The binder covers a mostly helical surface of the Solanum cell differentiation protein rcd1, where hydrophobic side chains lie between charged residues and the start of the chain. Structures and binding outcomes here are all computed, and none is measured.

Target: MLLLEVTSVYRKFSPSMLSMREATRVCCALALFQVLANNPETRRGLIKAKIPCYFYPFLKPCEDHDEPLEHVRITTLGVLGDLTKFDDPYGSQALHLFLESEVVPLCLKCMDACDEMSRKLATLIVMKILTQESGLTYCCATPERFFAIVQVLR

Starting minibinder: MRKLSSEDEDELRDELSSMGIPDSVIDKIISILNSSLSPEEKFKKLMEVLEEDDDDDDDADFFFFAVIAFYAKKAGENNPELALAILKLLV

The two are predicted to dock like this:
Amino acid sequence: MLLLEVTSVYRKFSPSMLSMREATRVCCALALFQVLANNPETRRGLIKAKIPCYFYPFLKPCEDHDEPLEHVRITTLGVLGDLTKFDDPYGSQALHLFLESEVVPLCLKCMDACDEMSRKLATLIVMKILTQESGLTYCCATPERFFAIVQVLR
Amino acid sequence: MRKLSSEDEDELRDELSSMGIPDSVIDKIISILNSSLSPEEKFKKLMEVLEEDDDDDDDADFFFFAVIAFYAKKAGENNPELALAILKLLV
Repeated sequence: MLLLEVTSVYRKFSPSMLSMREATRVCCALALFQVLANNPETRRGLIKAKIPCYFYPFLKPCEDHDEPLEHVRITTLGVLGDLTKFDDPYGSQALHLFLESEVVPLCLKCMDACDEMSRKLATLIVMKILTQESGLTYCCATPERFFAIVQVLR
Repeated sequence: MRKLSSEDEDELRDELSSMGIPDSVIDKIISILNSSLSPEEKFKKLMEVLEEDDDDDDDADFFFFAVIAFYAKKAGENNPELALAILKLLV
């Protein structure tokens, strides 16, 4: 049910045809995912089921001020940020999921080309990943990754 | 969870009213949220109230999620009982 609410708007993100009412519906569903992300047991369940992978279409940079899209992106980054609690007993599963997925490249794009709030939230996610040894190793594994990170961090 | 402040109640009423929910339904919603019931029991009663006169099940679900999201925001971060109740509704 909740996942259906998220997936129902995928076609409207490219092109951006999302109404404010539709954005509010999706953000309400994302707010409930954020509650689940803030509780250790339900956070573990979200990671094991790879639920964050359903949120990645919402992270695309927007070219202009598109308030419905910005609201969904900001809320999505908030949920992902709450999943970066890598210090809990199952934190290594969350980090592994993030490093194998598109999270880092998408956050770097948000840091480079999005609104101020999205840039701040994406930066926090990348910084939390970089404080982990395997996260740092991933980011330094190629000159392309290293250069991309340095460019967006200034 | 403790009762909503009068400021929280005003905020919820404004938001639900903007969605087109009648004041009589909003009063019932606030009463349920302020009750001593468990989060799970509150969610059952909220869904019953919202389905009562709804011609479109999608609208009832949206209103329900909006109310729960508001309530969870006011309950704070560390509420395992609320999180488990939300999980039961969505899994």

Binder helices 4 and 5 form the initial interface. Each step changes the incumbent, the best design so far.

## Step 1

The binder takes lysine in place of Leu84, a helix 5 residue with no steady target contact. Predicted binding is weaker. No reliable pose emerges, and the contacts offer no explanation.

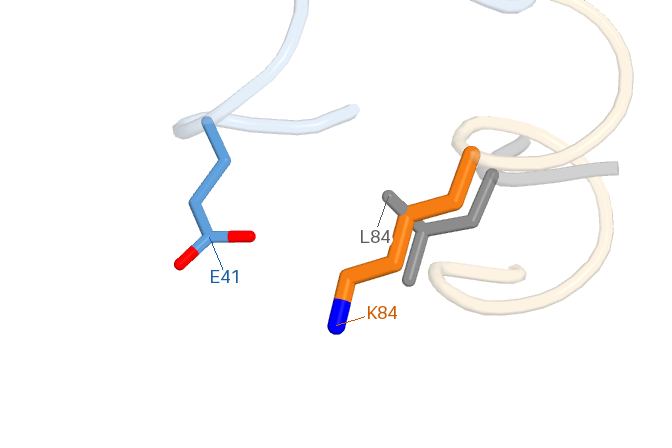
Lysine at binder position 84 near target Glu41, with old side chains gray, new ones orange and target residues blue. Throughout, dashed lines are the polar contacts of just the one model drawn; some don't hold up in repeat predictions, and the text doesn't count them.

## Step 2

Leucine goes in place of Met19 (helix 1) and tyrosine in place of Phe63 (helix 4), neither of which steadily touches the target. The design is more likely to bind, by the model, and becomes the incumbent. Both newcomers graze target Arg21, and binder Phe62 now packs against it. Together they may help seat that arginine.

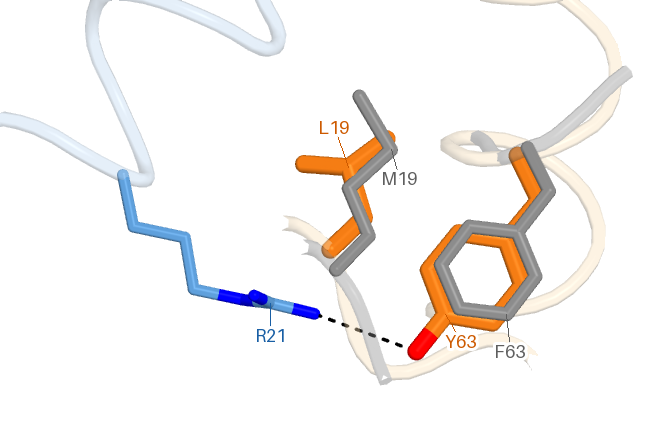
Binder Leu19 and Tyr63 with target Arg21.

## Step 3

This step puts arginine in place of Met47, which brushes target Met1 from helix 3, and asparagine in place of Asp61, which sits near the like-charged target Glu5. Computed binding goes down. Removing a repulsion seems sensible, but the pose is uncertain and neither change can be blamed individually.

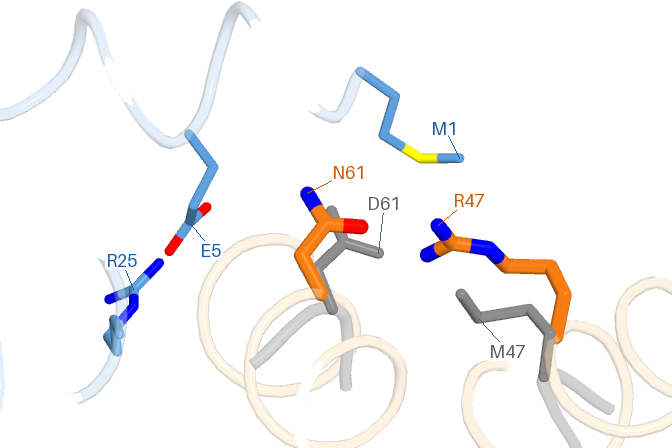
Binder Arg47 and Asn61 with target Met1, Glu5 and Arg25.

## Step 4

Valine comes in place of Phe62, which packs on target Arg21, Thr24 and Arg25. Isoleucine comes in place of Leu90, which pairs backbones with target Leu3 and rests on Phe33 and Ile51. Predicted binding is far weaker, with no dependable pose. Valine's short reach and poor helix propensity may contribute.

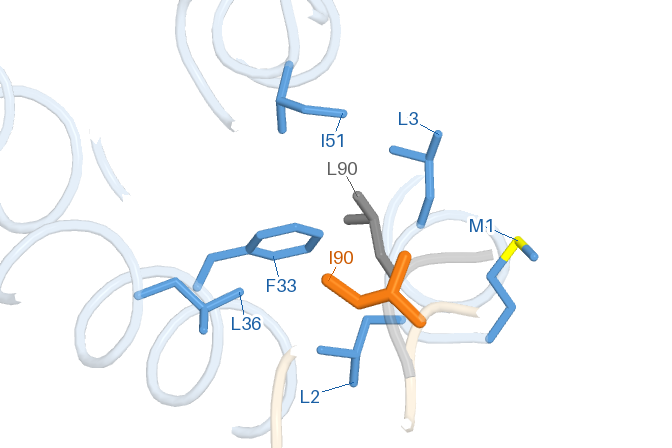
Binder Ile90 with target Met1, Leu2, Leu3, Phe33, Leu36 and Ile51.

## Step 5

The changes are tyrosine in place of Phe62, on the target's arginine patch, and valine in place of Leu84, which lacks steady contacts. The pair is predicted to destabilize the complex greatly. Although the aromatic ring survives, the model settles on no pose, leaving the cause unclear.

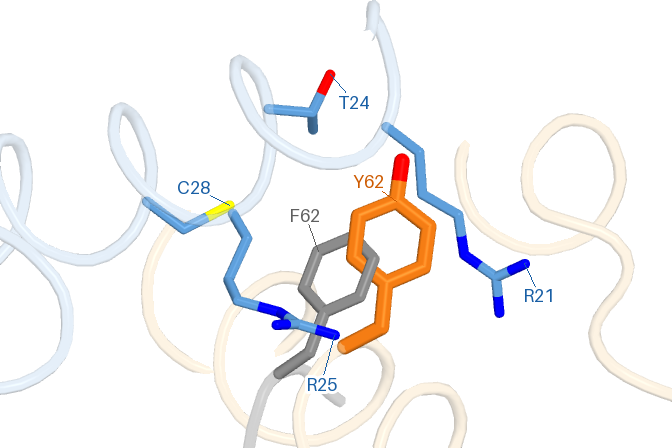
Binder Tyr62 with target Arg21, Thr24, Arg25 and Cys28.

## Step 6

The binder gets glutamate in place of Phe62, beside the same arginines, and serine in place of Ala83, which packs on target Asn39. Computed binding drops steeply, and placement becomes unreliable. Glutamate complements the local charge, but lost ring packing or serine's weaker helix preference could outweigh that.

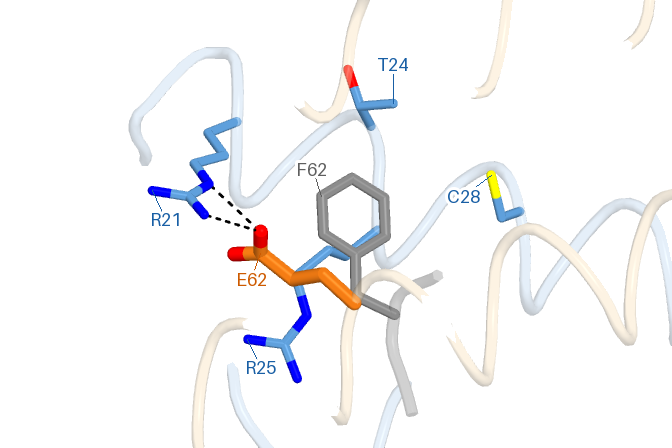
Binder Glu62 with target Arg21, Thr24, Arg25 and Cys28.

## Step 7

The only change is valine in place of Ala72, a helix 4 residue just reaching target Val35. By the model, this design is much less likely to bind. No trustworthy pose remains, suggesting that a branched side chain crowds the site or strains the helix.

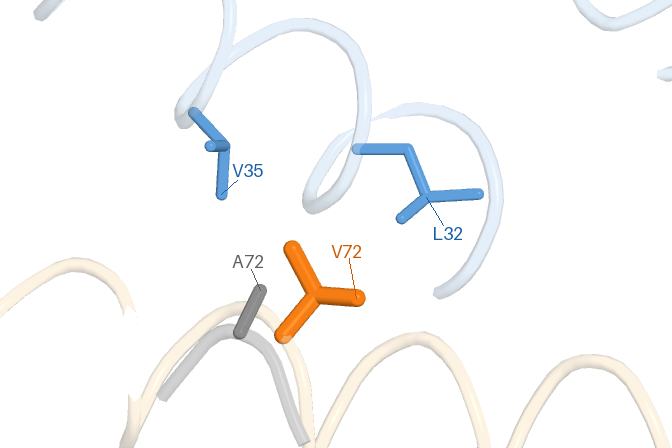
Binder Val72 with target Leu32 and Val35.

## Step 8

Asparagine stands in place of Asp61, near target Glu5, and valine in place of Leu90, which touches target Leu3, Phe33 and Ile51. Predicted binding is stronger, and both changes carry forward. Asn61 lightly touches target Met1, Glu5 and Arg25. Val90 packs on target Leu3 and Phe33 and makes backbone hydrogen bonds with Met1, Leu2 and Leu3. Charge relief and valine's preference for an extended backbone may both help.

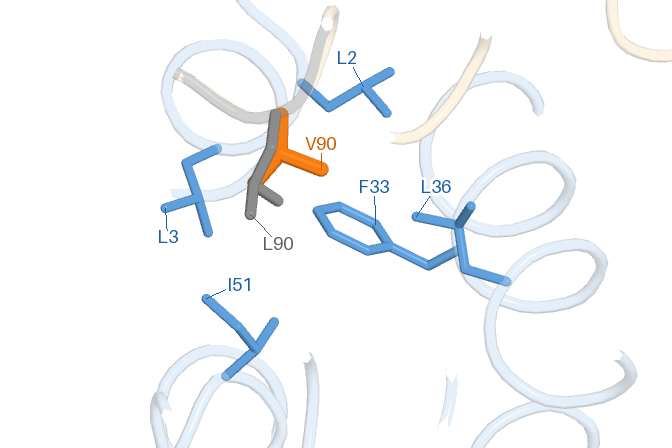
Binder Val90 with target Leu2, Leu3, Phe33, Leu36 and Ile51.

## Step 9

Helix 4 receives tryptophan in place of Asp58, whose backbone hydrogen-bonds to target Arg25. Computed binding falls sharply, without a credible pose. A bulky neutral ring probably suits the arginine's neighborhood less than a small acid does.

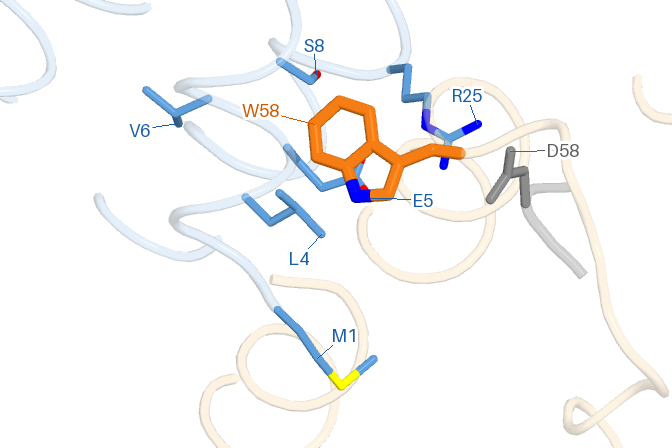
Binder Trp58, overlaid on the incumbent's pose, with target Met1, Glu5 and Arg25.

## Step 10

Arginine in place of Met47, which skims target Met1, now comes alone. It is predicted to stabilize the complex and is kept. Arg47 packs on Met1, perhaps through its long aliphatic stem, while binder Phe64 loses that contact. This design differs from step 3's only by Val90, so valine there appears to matter.

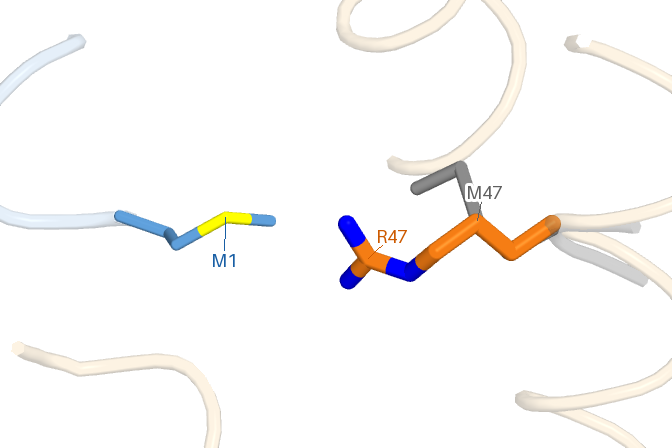
Binder Arg47 with target Met1.

## Step 11

Here phenylalanine goes in place of Tyr63, which grazes target Arg21, and leucine in place of Val90, which pairs with the target's opening residues and touches Phe33. Predicted binding is much weaker. The pose is unresolved, consistent with a preference for Val90, though the lost hydroxyl could also count.

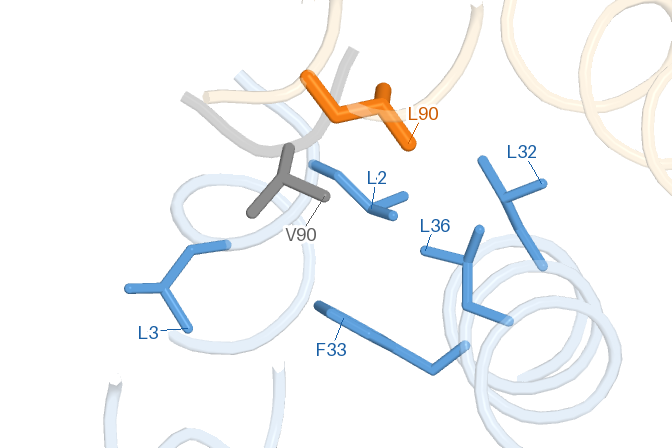
Binder Leu90 with target Leu2, Leu3, Leu32, Phe33 and Leu36.

## Step 12

The design carries methionine in place of Leu19, at the fringe of target Arg21, and histidine in place of Leu89, which packs on target Leu2 and pairs backbones with Met1 and Leu2. It is far less likely to bind, by the model. No firm pose appears; polar histidine may be a poor partner for Leu2.

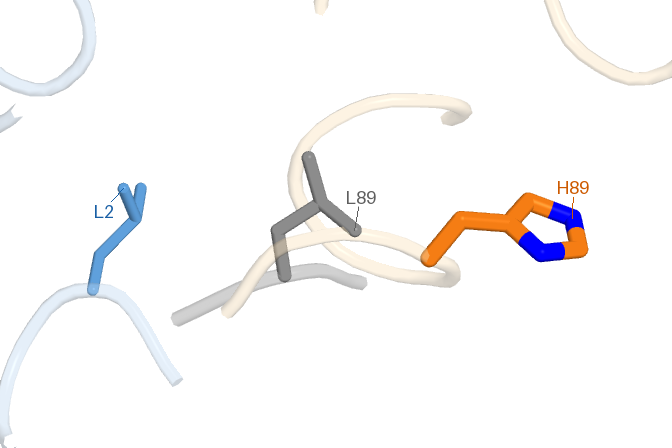
Binder His89, overlaid on the incumbent's pose, with target Leu2.

## Step 13

Alanine goes in place of both Arg47 and Leu89, which pack on target Met1 and Leu2 respectively. Proline goes in place of Asp59, salt-bridged to target Arg21, and arginine in place of Phe62, on the arginine patch. Computed binding plunges, leaving no convincing pose. Lost packing, a disrupted helix and charge repulsion are all plausible causes.

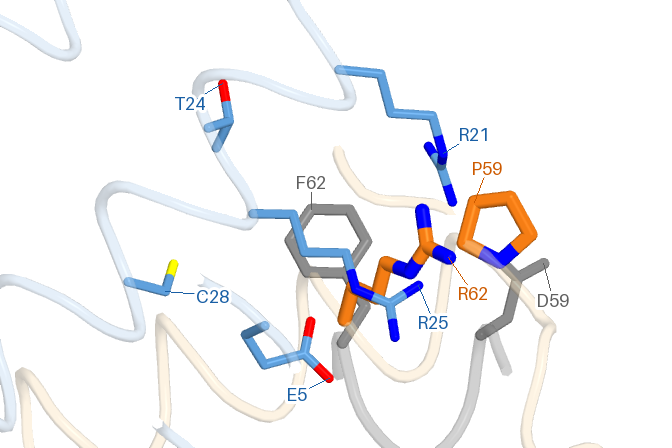
Binder Arg62 and Pro59, overlaid on the incumbent's pose, with target Glu5, Arg21, Thr24, Arg25 and Cys28.

## Step 14

This step has leucine in place of Phe62, against target Arg21, Thr24 and Arg25, and valine in place of Ala83, against target Asn39. Predicted binding is about the same, so the incumbent stays. Leu62 keeps Thr24 and Arg25, and Val83 keeps Asn39. Binder Asn61 gains a hydrogen bond to target Glu5, while binder Asp58 and Val90 lose theirs to Arg25 and Met1. Gains and losses seem to cancel.

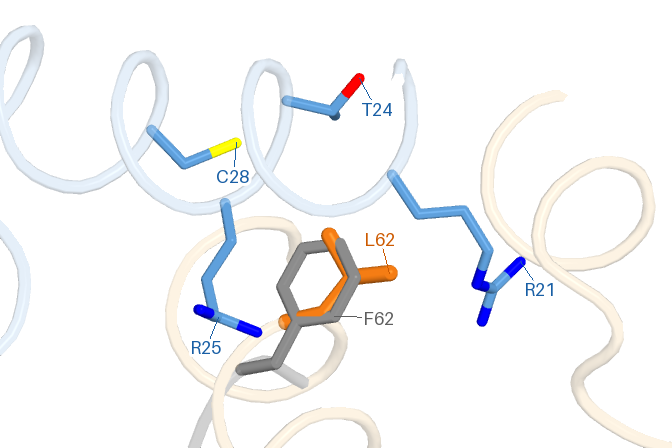
Binder Leu62 with target Arg21, Thr24, Arg25 and Cys28.

## Step 15

Arginine enters in place of Lys44, which has no steady contact, and glutamate in place of Phe62, on the arginine patch. Tyrosine enters in place of Phe65, which packs on target Met1, Leu2, Glu5 and Leu32, and leucine in place of Ile68, also on Leu32. Computed binding goes up, giving a new incumbent.

Glu62 forms a salt bridge with target Arg21, as binder Asp59 loses its own, and packs on Arg25. Tyr65 hydrogen-bonds to the backbone of target Met1 and Leu2, while Arg47's packing and Val90's hydrogen bond with Met1 disappear. Leu68 keeps Leu32, binder Ala69 gains target Cys28, and Arg44 still makes no steady contact. The new polar pairings may explain the gain, but none is isolated, and step 6 suggests that Glu62 depends on context.

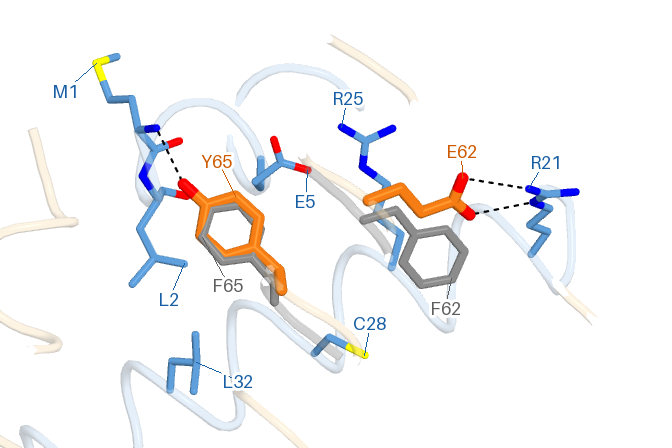
Binder Tyr65 and Glu62 with target Met1, Leu2, Glu5, Arg21, Arg25, Cys28 and Leu32.

## Step 16

The binder takes threonine in place of Val90, which pairs backbones with target Leu2 and Leu3 and packs on Phe33. The change is predicted to destabilize the complex severely. Thr90 only packs on Leu2, and binder Tyr65 loses its hydrogen bonds too. The shapes are similar, so the hydroxyl probably fits poorly in this hydrophobic site.

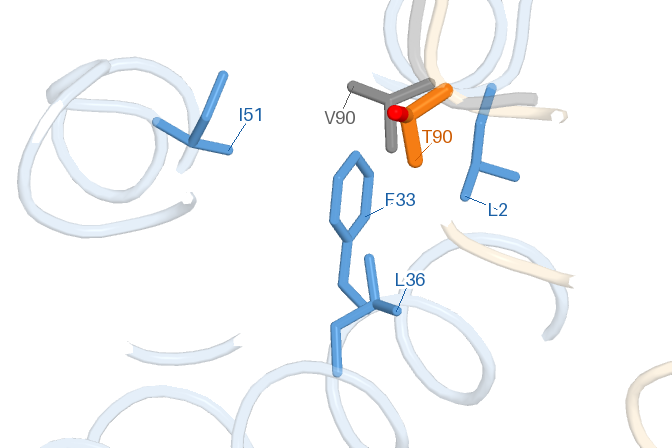
Binder Thr90 with target Leu2, Phe33, Leu36 and Ile51.

## What the target wants

The best design comes from step 15, with a confidently modelled interface and far stronger predicted binding than the start.

Final sequence: MRKLSSEDEDELRDELSSLGIPDSVIDKIISILNSSLSPEEKFRKLREVLEEDDDDDDDANEYFYAVLAFYAKKAGENNPELALAILKLVV

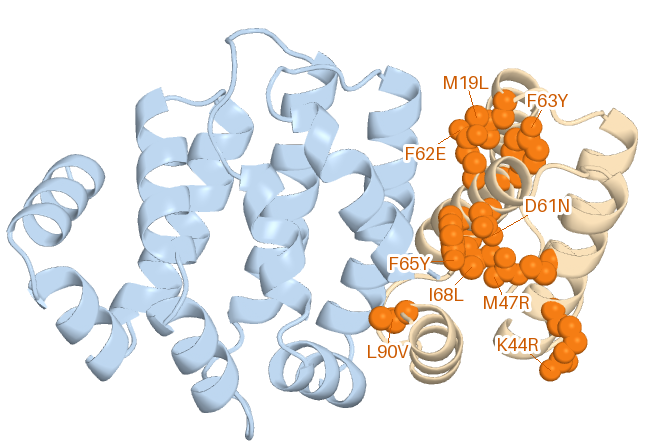
The final complex, target pale blue and binder pale orange, with side chains that differ from the start as orange spheres.

The predictions favor a hydrophobic center, with binder Leu68, Leu82, Ile86 and Leu87 covering target Leu32, Val35 and Leu36, and binder Ala69 and Ala83 meeting Cys28 and Asn39. At the target's first residues, they favor backbone pairing through binder Leu89 and Val90, with nonpolar valine against Phe33 and Tyr65 adding hydrogen bonds. On the basic patch, binder acids Asp58 and Glu62 pair with target Arg25 and Arg21, although hydrophobic residues can also serve at 62.

The clearest things to avoid, by the model, are tryptophan at binder position 58, valine at 72, threonine at 90 and, less severely, lysine at 84.